Substitutions in a minibinder against a DUF3301 protein

The target was a DUF3301 domain-containing protein from Pseudomonadota, possibly one domain of it: MVIELIDLFVLAFFGSAGYYLFSATRVRELAIQAVRRASRDGDFQFLDDSVALQRVSLSRDSSGRWRMWRQYRFEYSYDGVQREAGAVIMLGKRLQSLVVTEPGQVLH

The starting design was a 79-residue minibinder: WNLKEEIRAKTIGFILHVGYAIISAEFIKELKKEIKKAGGKERERLEKILLILPDLFLQHVMEAMQLFDDIIRDIKELQ

Predicted structure:
Amino acid sequence: MVIELIDLFVLAFFGSAGYYLFSATRVRELAIQAVRRASRDGDFQFLDDSVALQRVSLSRDSSGRWRMWRQYRFEYSYDGVQREAGAVIMLGKRLQSLVVTEPGQVLH
Amino acid sequence: WNLKEEIRAKTIGFILHVGYAIISAEFIKELKKEIKKAGGKERERLEKILLILPDLFLQHVMEAMQLFDDIIRDIKELQ
């Protein structure tokens, strides 16, 4: 079998795709962990399987390097009945922002 | 292995990531065409794949942008 430059190019493309998709999965796991921690601190019920990537972008971190900016949507409930939507933003592997409503504001 | 060789290697990497970003964009375009024709569970599966392709595209763009910054820094060191 003769290996051509096109074969190496194609192999590298799919290899990089696998690597970067695996990396994205790791960031999602870190986002879930951050929300689960907030769920314990804020006493709300977090729906683990509701975490979904909503937006992606690029941003520079505090050291000036380019990082993936990822926004995830999730669902949670304070009373186990009424669902609310929250957001978590990851810059690279770091939690940048997490948004939930305070308990008194969801009585309706 | 010297600074000029590092610049050459980073330039090759830049070109490859730009090329892969373009390929990823073409995959996104073709996948959108297939989603318009699909229904039921096949459409749901394809739509899940469409959620991850923009992430792949941007990771290649990010790598290219980072390599560009590094190349410029290395060129300034040759002065």
């Amino acid at each position: 079998m003769v290996i051509e430059l096109i074969d190496l190019f194609v192999l590298a493309f799919f290899g990089s795709a696998g690597y970067y998709l695996f990396s994205a999965t790791r960031v999602r796991e870190l986002a879930i962990q951050a929300v689960r921690r907030a769920s314990r601190d804020g006493d709300f019920q977090f729906l683990d399987d509701s975490v979904a990537l909503q937006r992606v972008s690029l941003s520079r971190d505090s050291s000036g390097r380019w990082r993936m900016w990822r926004q995830y949507r999730f669902e949670y409930s304070y009373d186990g009945v009424q669902r609310e939507a929250g957001a978590v933003i990851m810059l690279g592997k770091r939690l940048q922002s997490l948004v939930v409503t305070e308990p008194g504001q969801v009585l309706h | 292995w010297n600074l000029k060789e590092e610049i050459r290697a980073k330039t090759i990497g830049f070109i490859l990531h730009v090329g892969y970003a373009i390929i990823s964009a073409e995959f996104i375009k073709e996948l959108k065409k297939e989603i318009k024709k699909a229904g039921g569970k096949e459409r749901e599966r394809l739509e899940k794949i469409l959620l991850i392709l923009p992430d792949l595209f941007l990771q290649h763009v990010m790598e290219a942008m980072q390599l560009f910054d590094d190349i410029i820094r290395d060129i300034k060191e040759l002065q």

The site had a helical part, including the target's Phe9, Phe13 and Tyr20, and a set of strands carrying its Val56, Leu58, Trp66, Met68 and several arginines. The binder's first helix lay against the helical part, while its second reached across both.

All structures and outcomes here came from computation, and none was measured in a lab. Each mutant was built on the best design so far, the incumbent, and compared with it. Substitutions always refer to the binder.

Following Met62→Ala, predicted binding to the target was sharply reduced. The methionine, on the second helix, had nestled against the target's Leu58, Trp66, Arg67 and Met68, and the mutant could not be placed reliably on the target. The starting design apparently depended on that long, flexible side chain to reach the strands.

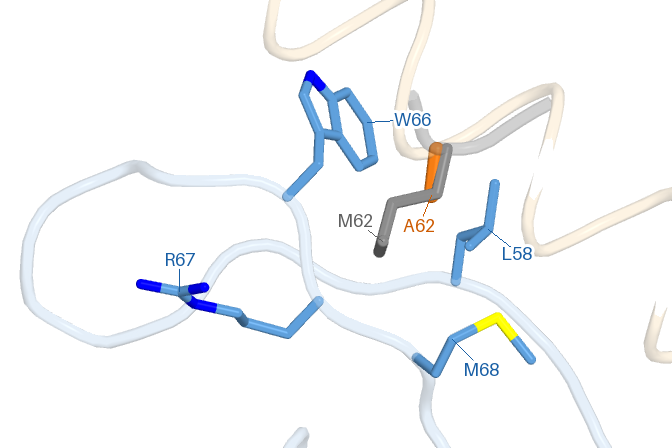
Met62→Ala, with the old side chain in gray, the new one in orange, and the target's Leu58, Trp66, Arg67 and Met68 in blue. The close-ups each come from a single predicted structure, whose polar contacts are dashed; only those that persist from model to model count as bonds in the text.

With Phe27→Val, the binder was predicted to hold the target about as firmly. The ring on the first helix had rested against the target's Phe13, whereas valine made no lasting contact. That aromatic pairing seemed to add little, and the starting design remained the incumbent.

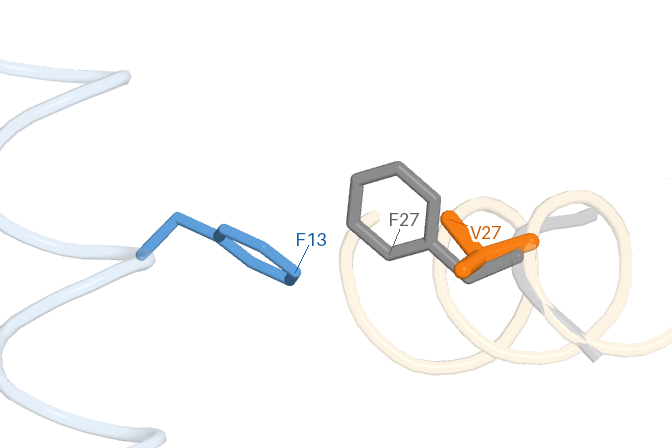
Phe27→Val beside the target's Phe13.

For His17→Val with Ile23→Val, both on the first helix, the computed call was worse. Position 17 lost a faint contact with the target's Tyr20, while position 23 kept the target's Phe13 but no longer reached its Phe9. Reduced coverage of these rings may have been the cost, though neither substitution was tested alone.

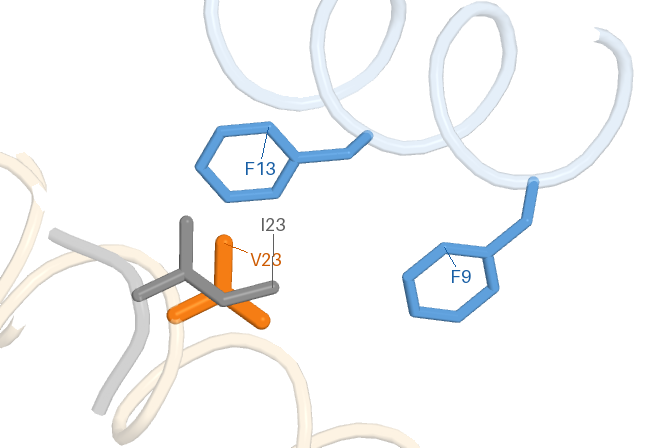
Ile23→Val with the target's Phe9 and Phe13.

In predicted binding, the Glu63→Trp mutant was severely impaired. On the second helix, glutamate had leaned on the target's Tyr20 and hydrogen-bonded to it, but tryptophan met the target's Tyr19 instead. The binder's Asp55 traded its salt bridge with the target's Arg70 for contact with that same Tyr20, and the first helix lost contacts too. The bulky ring appeared to disturb the interface well beyond its own position.

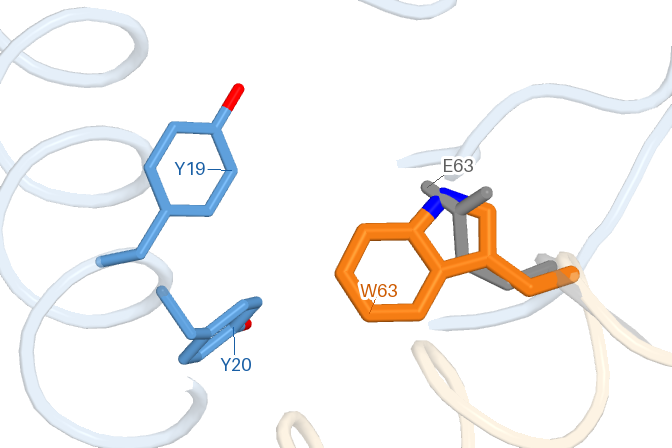
Glu63→Trp with the target's Tyr19 and Tyr20.

Modeling suggested that, upon Tyr20→Val and Gln66→Asp, the binder lost much of its affinity. Its Tyr20 had lain against the target's Phe9, Ala12 and Phe13, hydrogen-bonding to the backbone of both phenylalanines. Its Gln66 had touched the target's Arg65 and bonded to the backbone of the neighboring Trp66. With both helices altered, no dependable bound arrangement emerged, and the blame could not be divided.

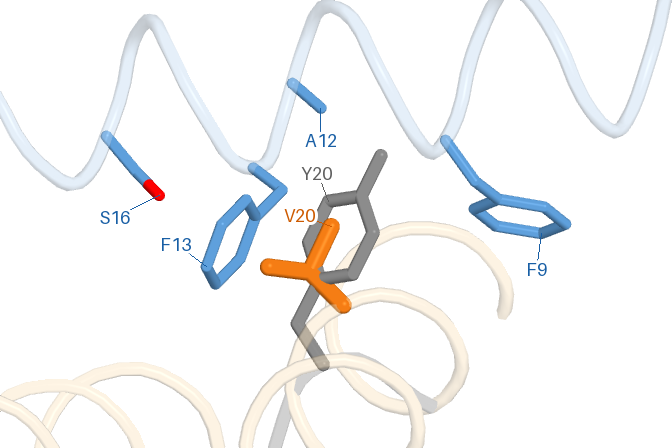
Tyr20→Val among the target's Phe9, Ala12, Phe13 and Ser16.

Computed against the incumbent, Gln66→Asn came out positive for binding. Asparagine preserved the contact with the target's Arg65 and the hydrogen bond to its Trp66 backbone, and also packed against that tryptophan. The same neutral amide on a side chain one carbon shorter probably allowed a closer fit. This mutant became the incumbent.

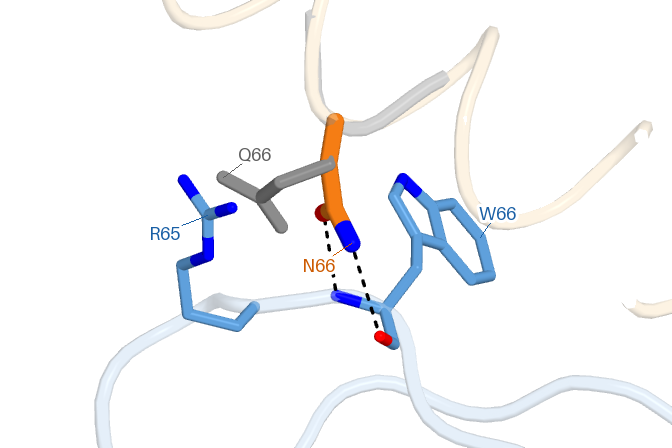
Gln66→Asn beside the target's Arg65 and Trp66.

Following Met65→Trp, modeled binding was reduced. Both side chains reached from the second helix to the target's Trp66, so the larger one gained no partner, and the binder's Leu56 lost contact with the target's Tyr20. A rigid ring may have been harder to accommodate than a pliable methionine.

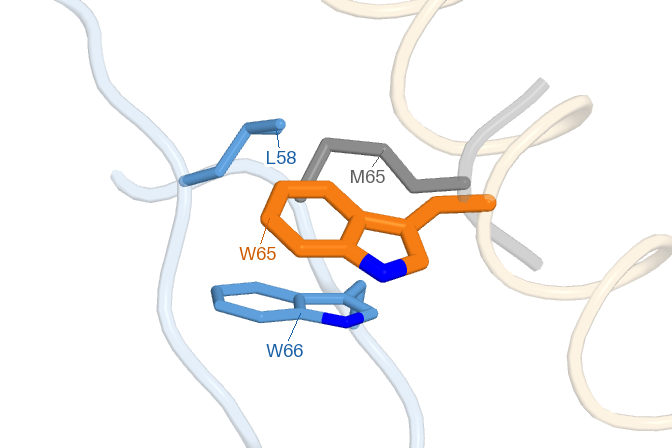
Met65→Trp near the target's Leu58 and Trp66.

With Tyr20→Phe and Met62→Ala, the binder was expected to hold the target about as firmly, and the incumbent stayed. Phenylalanine, lacking the hydroxyl, gave up the backbone hydrogen bonds but still covered the target's Phe9, Ala12 and Phe13. Alanine retained only the target's Leu58. The contacts did not explain why an alanine so damaging earlier was tolerated here, although the binder's Asn66 or Phe20 may have compensated.

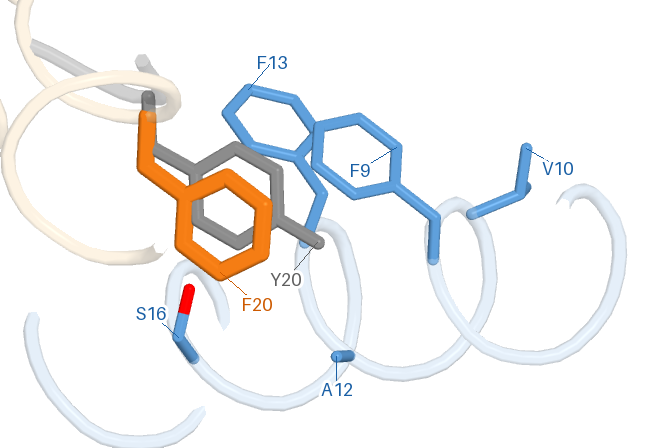
Tyr20→Phe among the target's Phe9, Val10, Ala12, Phe13 and Ser16.

For Phe27→Glu with Asn66→Glu, the predicted call was far worse. The old residues had met the target's Phe13 and its Arg65 and Trp66, respectively, and the mutant yielded no trustworthy complex. A charge beside a hydrophobic ring could have been responsible, as could the loss of the amide that bonded to the target's backbone.

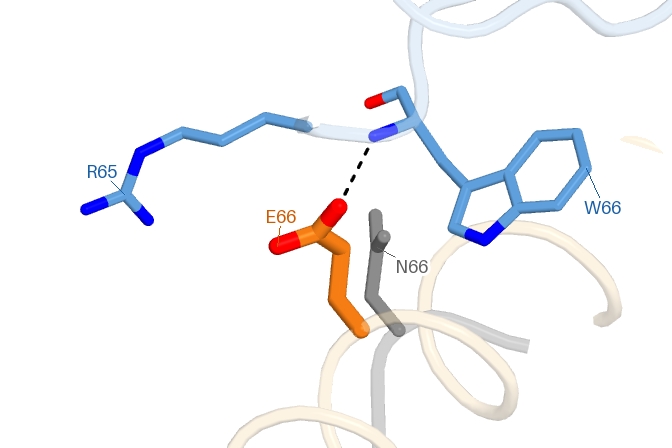
Asn66→Glu with the target's Arg65 and Trp66.

In modeled binding, the mutant pairing Asp55→Ile with Val61→Tyr was greatly impaired. Isoleucine replaced the salt bridge to the target's Arg70 with a nonpolar contact to its Val56. Farther along the second helix, tyrosine sat against the target's Leu58 as valine had, and the binder's Leu56 picked up the target's Phe13. The lost charge pair was a plausible cause, but so was tyrosine's bulk.

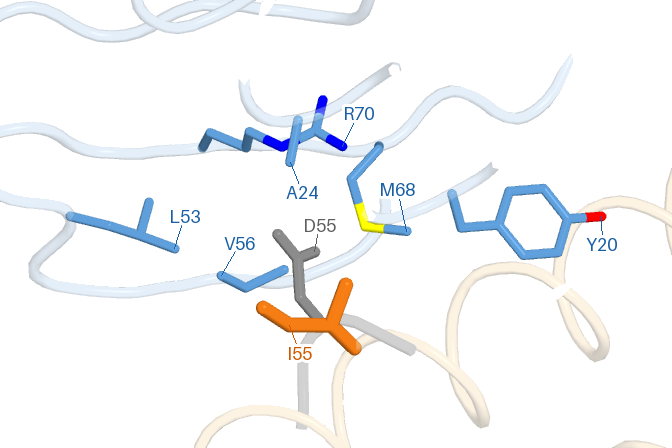
Asp55→Ile amid the target's Tyr20, Ala24, Leu53, Val56, Met68 and Arg70.

Modeling suggested that, upon Tyr20→Pro and Pro54→Gln, the binder gained affinity. The new proline stayed against the target's Ala12 and Phe13 without tyrosine's hydrogen bonds, and glutamine only grazed the target's Val56, where the old proline had made no stable contact. Elsewhere, the binder's Ile23, Phe27 and Leu51 gained the target's Val10, Phe14 and Leu53, respectively, while its Leu16 and Ile52 drew away from the target's Phe9 and Leu21.

Proline tends to bend helices, so adding one to the first helix and removing one from the second may have reseated the binder. Neither substitution could be credited alone, and both joined Asn66 in the new incumbent.

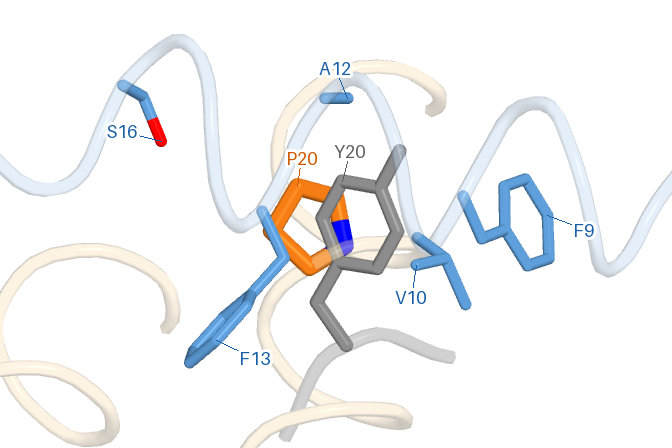
Tyr20→Pro with the target's Phe9, Val10, Ala12, Phe13 and Ser16.

Computed against this incumbent, Asp55→Met was negative for binding. Methionine kept the target's Val56 and added its Ala24, but could not form the salt bridge to its Arg70. Among other shifts, the binder's Gln59 lost its hydrogen bond to the backbone of the target's Tyr20. Like the isoleucine mutant, this suggested that nonpolar packing was a poor exchange for the charge pair.

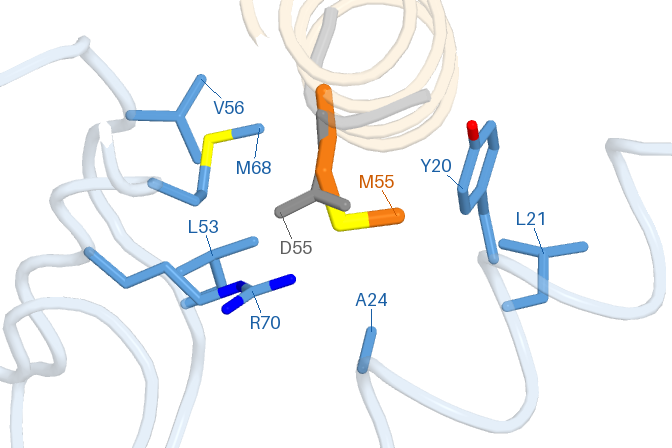
Asp55→Met amid the target's Tyr20, Leu21, Ala24, Leu53, Val56, Met68 and Arg70.

Following Gly19→Asn and Met62→Val, predicted binding was weakened. Glycine had brushed the target's Phe9, while asparagine found no consistent partner. Valine kept all of methionine's neighbors on the strands. The losses appeared on the first helix, where the binder's Pro20, Ile23 and Phe27 let go of the target's Ala12, Val10 and Phe14, respectively. Either substitution might have shifted that helix.

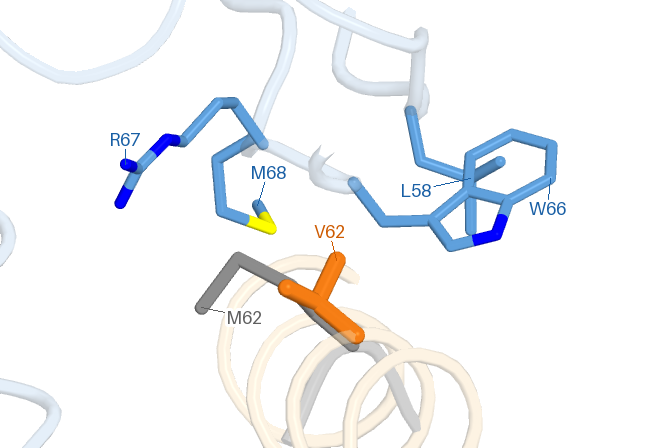
Met62→Val against the target's Leu58, Trp66, Arg67 and Met68.

With Gln59→Phe and Met65→Ile, the binder held the target less firmly in the prediction. Phenylalanine kept the target's Tyr20 and Met68 and added its Tyr19 and Ser23, but could not make glutamine's backbone hydrogen bond, and contacts along the first helix changed. Isoleucine still met the target's Trp66. The missing bond was a likely contributor, though it was not tested in isolation.

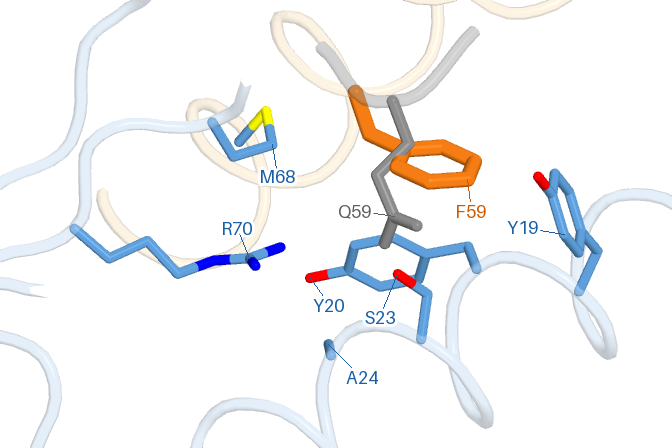
Gln59→Phe among the target's Tyr19, Tyr20, Ser23, Ala24, Met68 and Arg70.

For Ile52→Tyr, the computed call was no real difference. Both side chains merely skimmed the target's Leu21, suggesting that this spot on the second helix now contributed little. The incumbent kept its isoleucine.

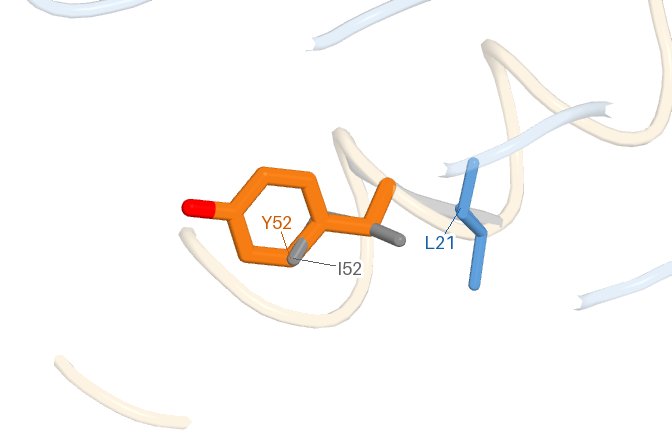
Ile52→Tyr beside the target's Leu21.

In predicted binding, the mutant with Ile15→Val and Pro20→Met was essentially unchanged. Valine lost a marginal contact with the target's Phe9, while methionine reached that ring as well as the target's Ala12 and Phe13. Gains and losses elsewhere seemed to balance, and neither substitution was kept. Proline itself was apparently not required at position 20.

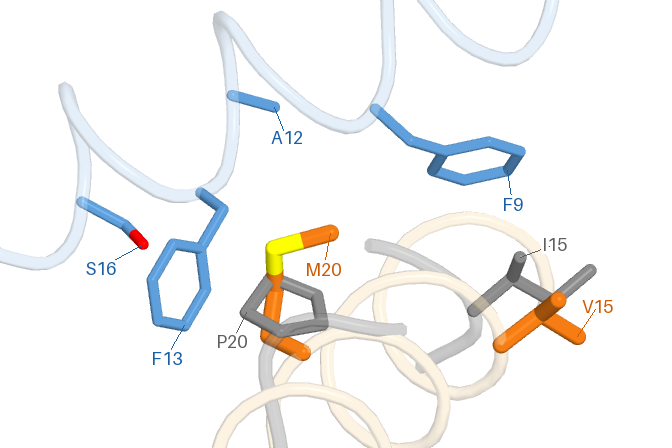
Pro20→Met and Ile15→Val with the target's Phe9, Ala12, Phe13 and Ser16.

The best design overall carried Tyr20→Pro, Pro54→Gln and Gln66→Asn. It ranked far above the start in predicted binding, and its interface was modeled with confidence.

Its sequence was: WNLKEEIRAKTIGFILHVGPAIISAEFIKELKKEIKKAGGKERERLEKILLILQDLFLQHVMEAMNLFDDIIRDIKELQ

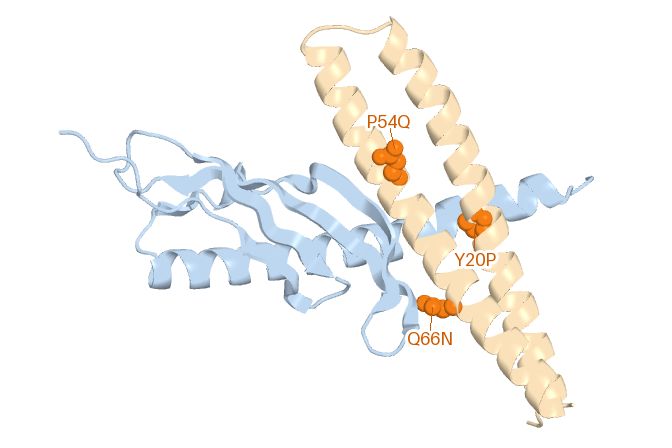
The whole final complex, with the target in pale blue, the binder in pale orange and the side chains that differ from the start as orange spheres.

Against the target's helical part, the predictions favored nonpolar cover for Phe13 and its neighbors, supplied by binder positions 20, 23 and 56. Position 20 accepted proline, methionine or phenylalanine, each alongside another substitution, so tyrosine's hydrogen bonds looked dispensable. The ring at binder position 27 also looked optional, and position 52 tolerated a larger residue. On the strands, the favored design set its hydrophobic Leu58, Val61, Met62 and Met65 across the target's Val56, Leu58, Trp66 and Met68. Methionine was the safest choice at 62, although its importance depended on the surrounding sequence.

Around that packing, the predictions favored specific polar residues on the binder: aspartate at 55 for the target's Arg70, asparagine at 66 for its Trp66 backbone, and glutamate at 63 and probably glutamine at 59 for its Tyr20. The binder's Asp69 and Asp70, never varied, paired with the target's Arg60 and Arg65. The predictions argued against tryptophan at 63 or 65, against nonpolar replacements at 55 and, from paired substitutions only, against acidic residues at 66.